Client: The target is a winged helix DNA-binding domain-containing protein from unclassified Planctomycetota.

Target sequence: MSARAEALDAAAIASLDRTLHEPARLGVVACLYVVDEADFVFLQSQTGITGGNLSSHLKRLAAEGYVQVRKEFEGSKPRTVLALTEAGRSRFESYLAALDGMLAALRPK

Starting minibinder: DDDDEDEDERRRRRRRRRRRILRLLRRIAEGLAEEIEEMDDDEVREYLGDIGRPVVAMAKIIERIMSR

Predicted starting complex, target first:
Amino acid sequence: MSARAEALDAAAIASLDRTLHEPARLGVVACLYVVDEADFVFLQSQTGITGGNLSSHLKRLAAEGYVQVRKEFEGSKPRTVLALTEAGRSRFESYLAALDGMLAALRPK
Amino acid sequence: DDDDEDEDERRRRRRRRRRRILRLLRRIAEGLAEEIEEMDDDEVREYLGDIGRPVVAMAKIIERIMSR
């Protein structure tokens, strides 16, 4: 077996960020990364996650320091705005770099 | 006074970021598909599937954002 097989082994997957290596949470973080900030309705619309499930994932992401929540008002209406923290953005970029590195090891040389 | 120009630059940066991420995710998905075709072991196929599922989910979301 080659370095290719080592790059794809279970240890490599286990080293990926556990919070981000979950399809729903990764989708939420990716969305916030590319749009910078969004309200709850936008996230529901783009991720397709149910409101209850999305709220649960956002609580997890906020508790672990990936996402920050701000309360704002559009006139008299309350608005919840979500954005990545600096740490969340950095961890997402590291997650992508880890994936890219694993696949780069698969390429023939 | 340069607010519009700053916003335009942020918009361009977001678009470049979106394209770069999509290219990366498609490359990952294609690489995994090639490896899966070469395998004859269910354990290895499952292992590669565990990597691919989050990648596909991300790609779908980013494509949706980019379409509007």

Consultant: All structures and binding effects here are computed, not measured.

Client: Consider the binder edits Arg17Leu and Arg64Trp. Arg17 lies against target Tyr33 and salt-bridges Asp36; Arg64 hydrogen-bonds to target Gln46's backbone. Do they raise, lower or preserve predicted binding?

Consultant: They lower predicted binding sharply, leaving no reliable complex. Neither replacement can recreate those polar links, which may explain it.

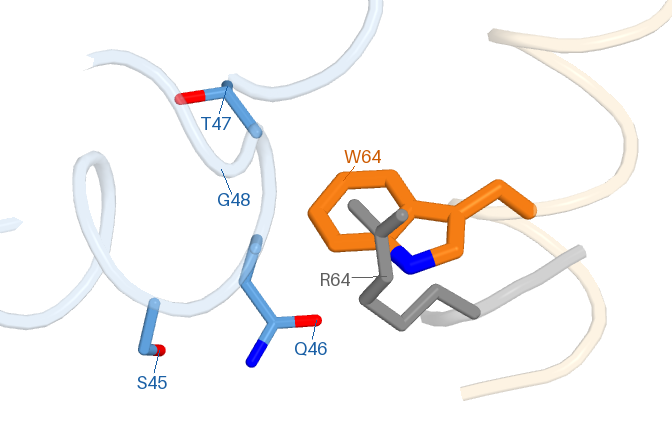
Arg64Trp near target Gln46 and Thr47, with the old side chain gray, the new orange and target residues blue. Dashes in these pictures mark polar contacts in a single prediction; only those that persist from model to model count as bonds in the text.

Client: Should Tyr47Phe with Pro54Val be avoided? Tyr47 touches target Asp9, and Pro54 target His21.

Consultant: Not necessarily; the pair is predicted to be neutral. Phe47 meets target Ile13, Leu16 and His21, and Val54 meets Pro23 and Leu26. These largely nonpolar contacts bring no net gain, so the starting design remains the current lead.

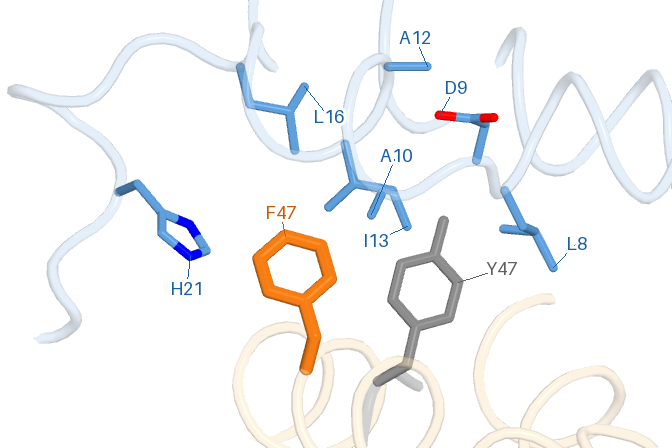
Tyr47Phe near target Asp9, Ile13, Leu16 and His21.

Client: Is a design with Arg27Gln, Glu35Lys and Glu38Gln predicted to bind less well? Arg27 pairs with target Asp100 but sits near the like-charged Arg107. Glu35 touches target Leu106, and Glu38 has no stable partner.

Consultant: Yes, far less well in the prediction, with no credible docking. Losing a salt bridge and adding a lysine near the target's basic C-terminus could both contribute.

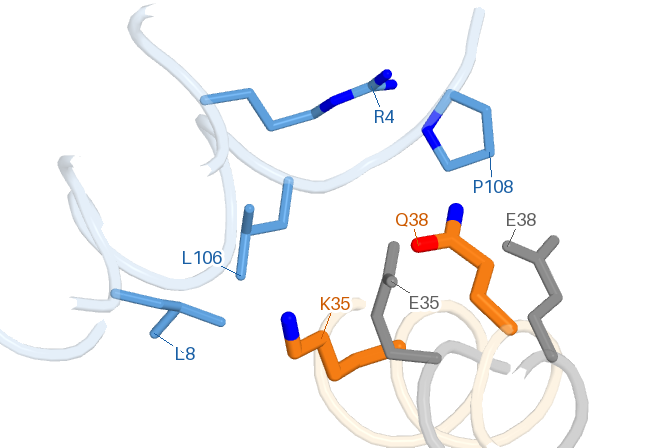
Glu35Lys and Glu38Gln near target Arg4 and Leu106.

Client: Consider Arg14Leu, Arg18Leu, Arg27Tyr and Ile61Asn. The arginines contact target Asp36, Val34 and Asp100 respectively, and Ile61 rests on target Gly27 and Thr47. What happens?

Consultant: Predicted binding falls steeply, and the binder's placement is uncertain. Two salt bridges go and a packing residue turns polar, so blame is hard to assign.

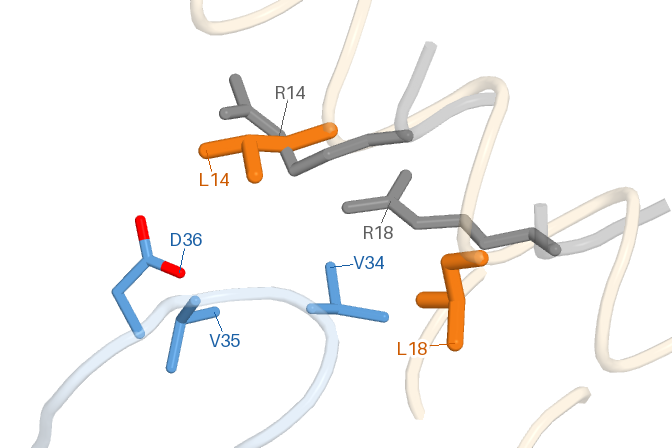
Arg14Leu and Arg18Leu beside target Val34, Val35 and Asp36.

Client: Should I avoid Arg14Ile, Ile21Leu, Ile36Leu and Glu43Leu? Arg14 salt-bridges target Asp36, Ile21 touches target Tyr33, and the others make no lasting contact.

Consultant: No, they boost predicted binding and become part of the current lead. Ile14 meets target Val35, and Leu21 reaches target Phe92 and Leu96, while positions 36 and 43 stay unengaged. Binder Arg13 and Arg17 pair with Asp36, so the design plausibly gains hydrophobic packing while keeping that charge satisfied.

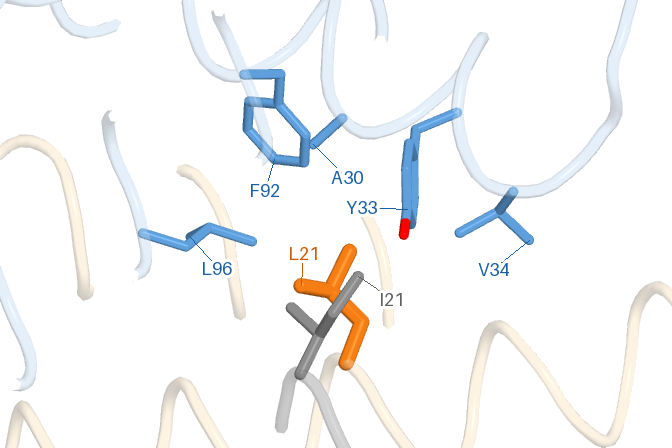
Ile21Leu among target Tyr33, Phe92 and Leu96.

Client: Is a design with Arg13Gln, Arg17Glu and Leu25Val expected to bind less well than that? Besides those Asp36 bridges, Arg17 touches target Val34, and Leu25 grazes Leu96.

Consultant: Yes, it is predicted to bind less well. Val25 settles against target Leu96, but Gln13 and Glu17 find no partners. Replacing two positive charges near an aspartate, one with an acid, probably outweighs that packing.

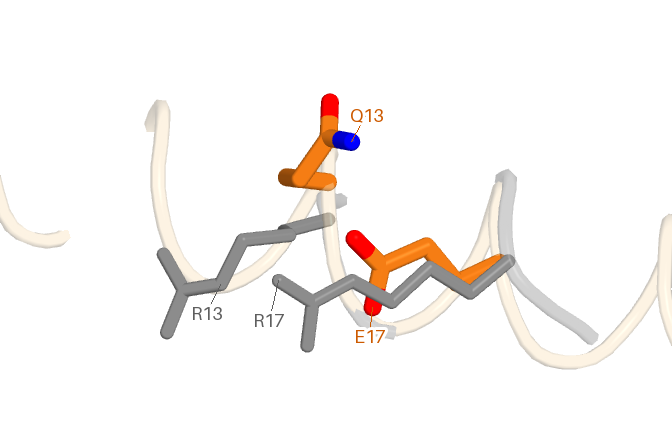
Arg17Glu and Arg13Gln, with the old binder laid onto the new pose.

Client: Consider Arg13Ala, Arg17Phe and Arg27Tyr, which remove salt bridges to target Asp36 and Asp100. Is modelled binding raised, lowered or preserved?

Consultant: Greatly lowered, by prediction, with no dependable binding mode. Aromatic bulk apparently cannot stand in for the lost charges.

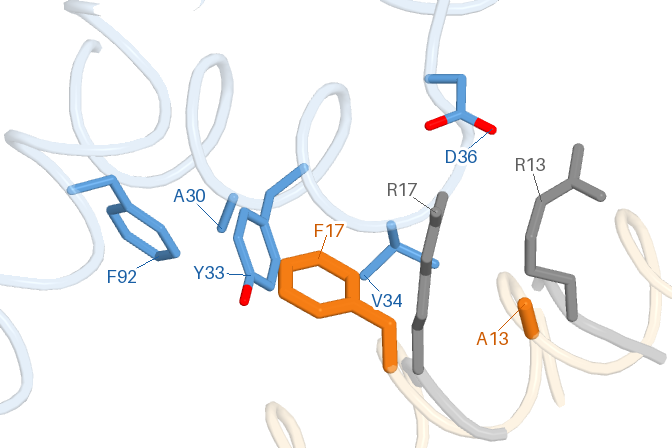
Arg17Phe and Arg13Ala overlaid on the earlier pose, near target Tyr33 and Asp36.

Client: Should Met39Ile with Pro54Val be avoided? Met39, in the binder's loop, touches target Arg4, and Pro54 now rests on target Pro23.

Consultant: No, predicted binding improves, and both join the current lead. Val54 spans target His21, Pro23 and Leu26, while Ile39 only brushes Arg4 and Leu106. Valine may fill this patch better and restores a backbone NH to the second helix. Still, it was neutral alongside Tyr47Phe, so any benefit seems to depend on context.

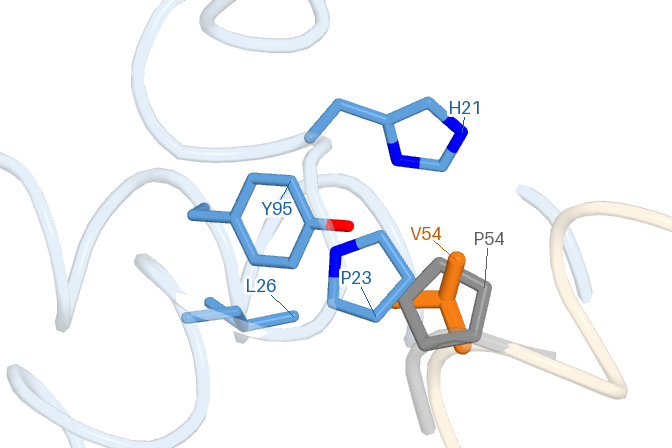
Pro54Val beside target His21, Pro23 and Leu26.

Client: Does Arg17Glu with Asp41Gly weaken predicted binding? Arg17 holds target Val34 and Asp36; Asp41 skims target Met1.

Consultant: Yes, severely in the prediction, which finds no trustworthy arrangement. Repulsion from target Asp36 is a likely cause, though glycine may also loosen the binder's loop.

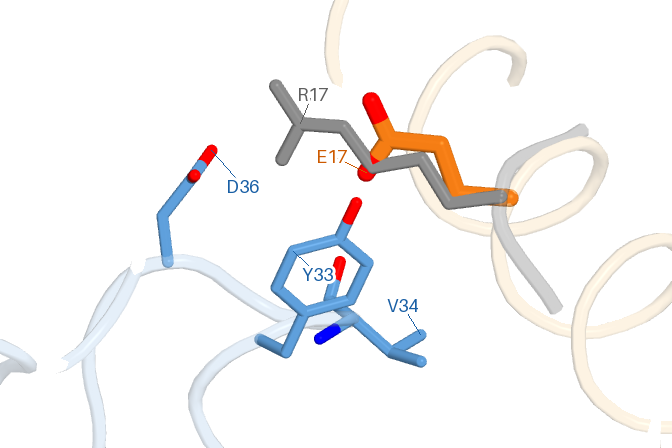
Arg17Glu overlaid on the earlier pose, near target Val34 and Asp36.

Client: Consider Glu35Phe, Asp40Ser, Ile51Leu and Arg64Asn. On the target, Glu35 salt-bridges Arg4 and touches Leu106 and Arg107, Asp40 grazes Met1, Ile51 contacts Leu16 and Met102, and Arg64 hydrogen-bonds to the Ser45 and Gln46 backbone. Which way does computed binding go?

Consultant: Down, as modelled. Phe35 lies against target Arg4, Ala5, Leu8 and Leu106, and Leu51 shifts to His21 and Leu99. Ser40 loses contact, and Asn64 hardly reaches Gln46. The new packing seemingly fails to repay the lost polar links.

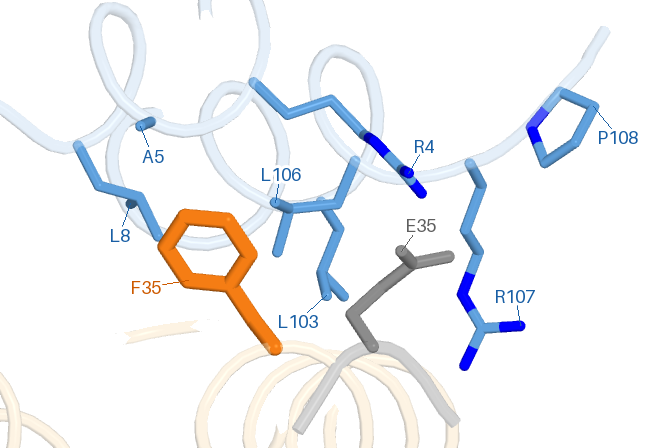
Glu35Phe among target Arg4, Leu8, Leu106 and Arg107.

Client: Should I avoid Asp1Ser, Ile28Phe and Ile61Val? Asp1 has no regular partner, Ile28 touches target Leu99, and Ile61 sits on target Gly27 and Thr47.

Consultant: No, they raise predicted binding, making this the current lead. Phe28 covers target Leu99 and Leu103, Val61 keeps both contacts, and Ser1 stays free. Binder Glu35 also switches its salt bridge to target Arg107. A larger ring plausibly suits the leucine surface, though its effect isn't isolated.

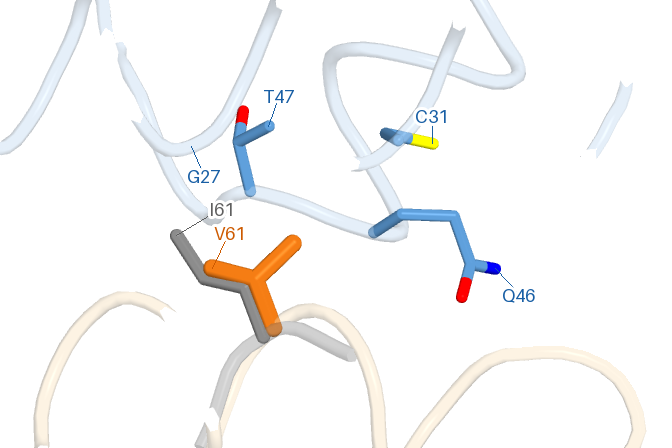
Ile61Val beside target Gly27 and Thr47.

Client: Is a design with Arg17Ala and Arg64Ala predicted to bind less well? Arg17 now hydrogen-bonds to target Val34's backbone and bridges Asp36, despite the nearby target Arg89. Arg64 leans on target Gln46.

Consultant: Yes, much less well by prediction, and no convincing complex forms. Alanine offers neither the reach nor the charge for those interactions.

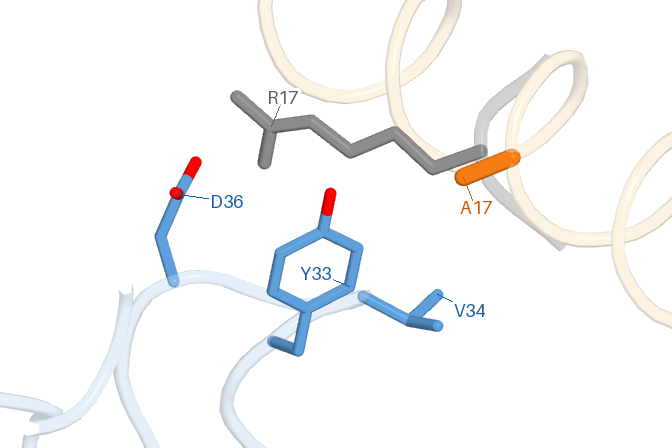
Arg17Ala overlaid on the earlier pose, near target Val34 and Asp36.

Client: Consider Arg17Phe, Arg27Tyr, Ile39Met and Asp41Glu. Arg17 grips target Val34 and Asp36, Arg27 and Ile39 skim target Leu103 and Leu106 respectively, and Asp41 touches Met1. What is the effect?

Consultant: A large predicted loss, without a reliable docking. Arg27 has little contact to lose here, so I suspect Arg17, although every design replacing Arg27 has also fared badly.

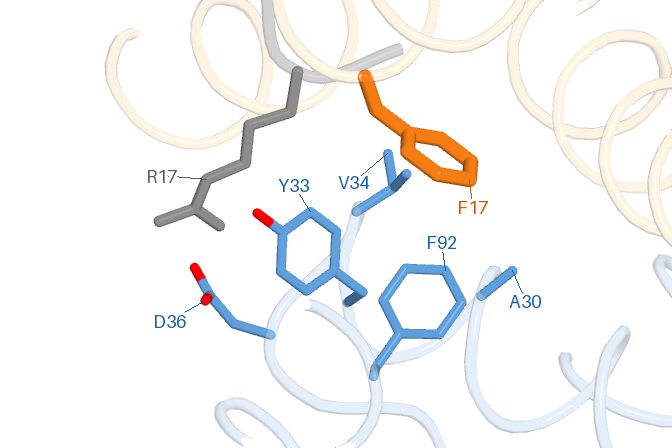
Arg17Phe overlaid on the earlier pose, near target Tyr33, Val34 and Asp36.

Client: Should Phe28Tyr, Glu34Leu, Ile51Thr and Ile62Thr be avoided? On the target, Phe28 covers Leu99 and Leu103, Glu34 grazes Arg107, Ile51 meets Leu16, His21 and Met102, and Ile62 meets Ala30 and Val34.

Consultant: Yes, predicted binding drops sharply and the pose is unresolved. Three hydroxyls enter largely hydrophobic contacts, where shedding their water is probably costly.

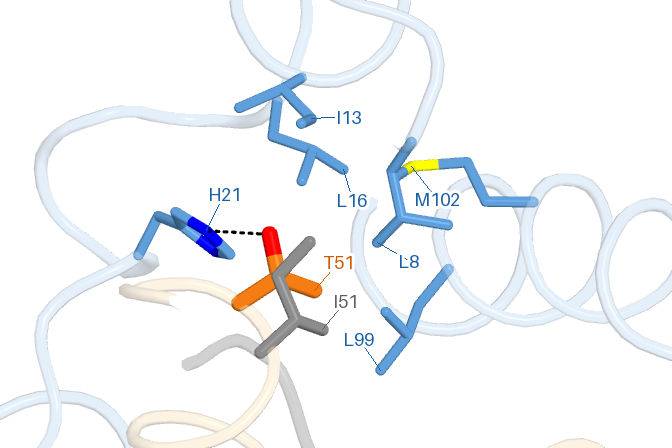
Ile51Thr among target Leu16, His21 and Met102.

Client: Is a design with Ile62Val and Arg64Ala expected to bind less well? The old residues touch target Ala30, Val34 and Gln46.

Consultant: No, about as well in the prediction, and the current lead stays. Both smaller residues only brush their old partners, while binder Met66 gains a backbone hydrogen bond to target Gln46. Arg64 looks dispensable here, which implicates Arg17Ala in the earlier double-alanine loss.

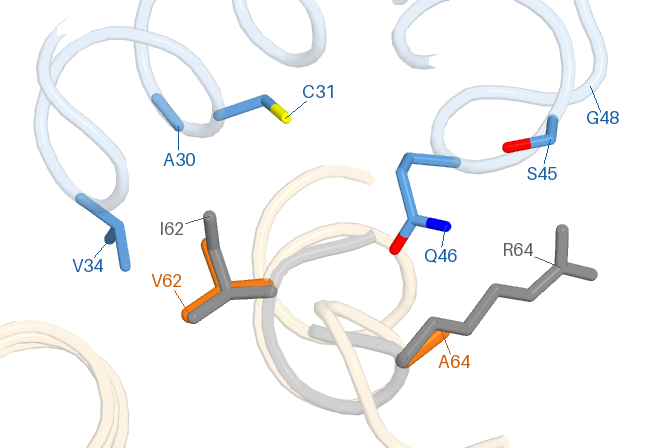
Ile62Val and Arg64Ala near target Ala30, Val34 and Gln46.

Client: Consider Leu21Ile and Ile39Met, both reversions. Leu21 touches target Phe92 and Leu96, and Ile39 skims Leu106. Does modelled binding change?

Consultant: Predicted binding is preserved, so neither is adopted. Ile21 keeps both partners and adds target Tyr33, while Met39 grazes Leu8. Either hydrophobic option seems acceptable at each position, cautioning against crediting these sites for the earlier gains.

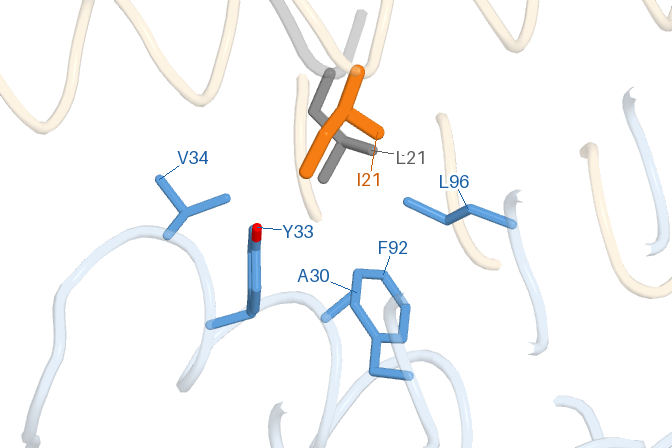
Leu21Ile among target Tyr33, Phe92 and Leu96.

Client: Should I avoid Arg17Ala, Asp50Glu and Ile62Val? Arg17 holds target Val34 and Asp36, Asp50 has no steady partner, and Ile62 touches target Ala30 and Val34.

Consultant: Yes, expected binding falls a long way. Ala17 touches only target Tyr33, Glu50 brushes His21, and Val62 disengages. Binder Arg10 picks up target Asp36, evidently without compensating. Since Ile62Val was tolerated before, losing Arg17 is the likelier cause.

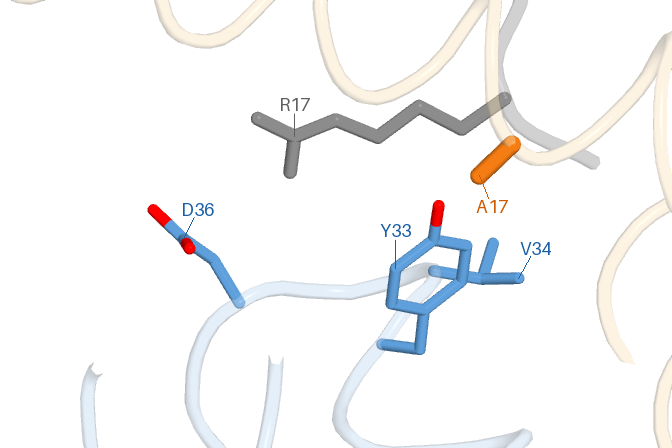
Arg17Ala near target Tyr33, Val34 and Asp36.

Client: Is a design with Glu7Pro, Arg17Ala, Gly31Ala and Glu35Gly predicted to bind less well? Glu7 is free, and Arg17 has those same partners. Gly31 skims target Leu103 and Arg107; Glu35 touches Leu106 and salt-bridges Arg107.

Consultant: Yes, predicted binding is weaker. Pro7 and Ala17 make no stable contact, and Gly35 scarcely reaches target Leu106. Ala31 does nestle against target Leu106 and Arg107, perhaps softening the loss of two salt bridges.

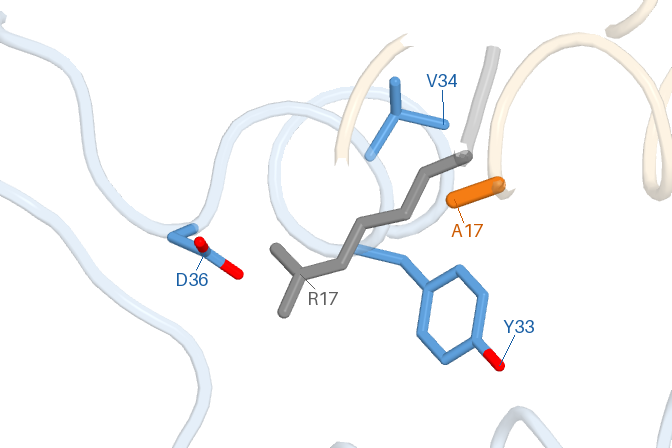
Arg17Ala beside target Val34 and Asp36.

Client: Consider Ile14Thr, Leu32Val and Arg64Val. Ile14 covers target Val34 and Val35, Leu32 grazes Leu103 and Leu106, and Arg64 rests on Gln46. Is predicted binding raised, lowered or preserved?

Consultant: Lowered substantially, as computed. Thr14 keeps only target Val34, Val32 skims Leu106, and Val64 brushes Gln46. Binder Phe28, Val61 and Ile65 each lose a contact too. Thinner hydrophobic packing may be responsible, but no single edit can be blamed.

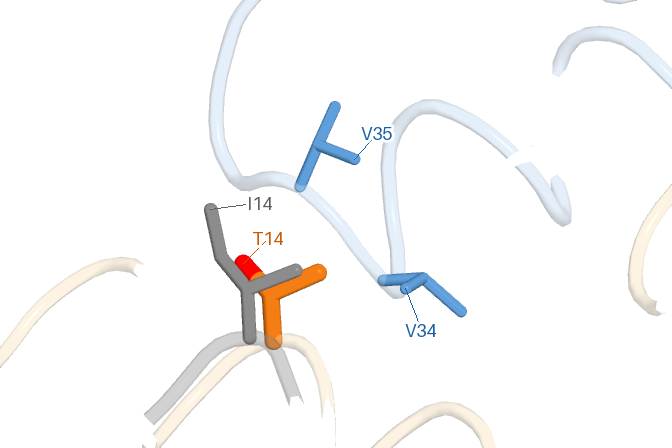
Ile14Thr beside target Val34 and Val35.

Client: Which design comes out best?

Consultant: The current lead, carrying Asp1Ser, Arg14Ile, Ile21Leu, Ile28Phe, Ile36Leu, Met39Ile, Glu43Leu, Pro54Val and Ile61Val. It is predicted to bind far better than the start, with a confidently modelled interface.

Final sequence: SDDDEDEDERRRRIRRRRRRLLRLLRRFAEGLAEELEEIDDDLVREYLGDIGRVVVAMAKVIERIMSR

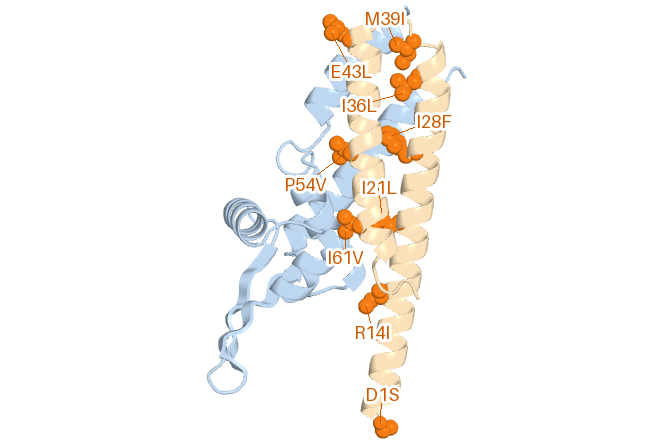
The final complex, with the target pale blue, the binder pale orange and side chains that differ from the start as orange spheres.

Client: What does this target want from a binder?

Consultant: The predictions favor two helices presenting a hydrophobic face, edged by matching charges. On the first, binder Ile14 covers target Val34 and Val35, leucine or isoleucine at 21 meets Phe92 and Leu96, and Phe28 covers Leu99 and Leu103. Along the second, binder Ile51, Val54, Met58, Val61, Ile62 and Ile65 supply nonpolar packing, from target Leu16 and His21 across to Val35 and Thr47.

The clearest preference is for binder Arg17, which engages target Asp36 and the Val34 backbone. Every design replacing it loses predicted binding, although none changes it alone. The predictions also favor keeping binder Arg13 near target Asp36, Glu35 near target Arg107 and, less certainly, binder Arg27. Binder positions 39 and 64 look more forgiving. What the predictions disfavor is removing or reversing those charges, even for added packing, and putting polar side chains at binder positions 14, 28, 51, 61 or 62, though that evidence comes from combined edits.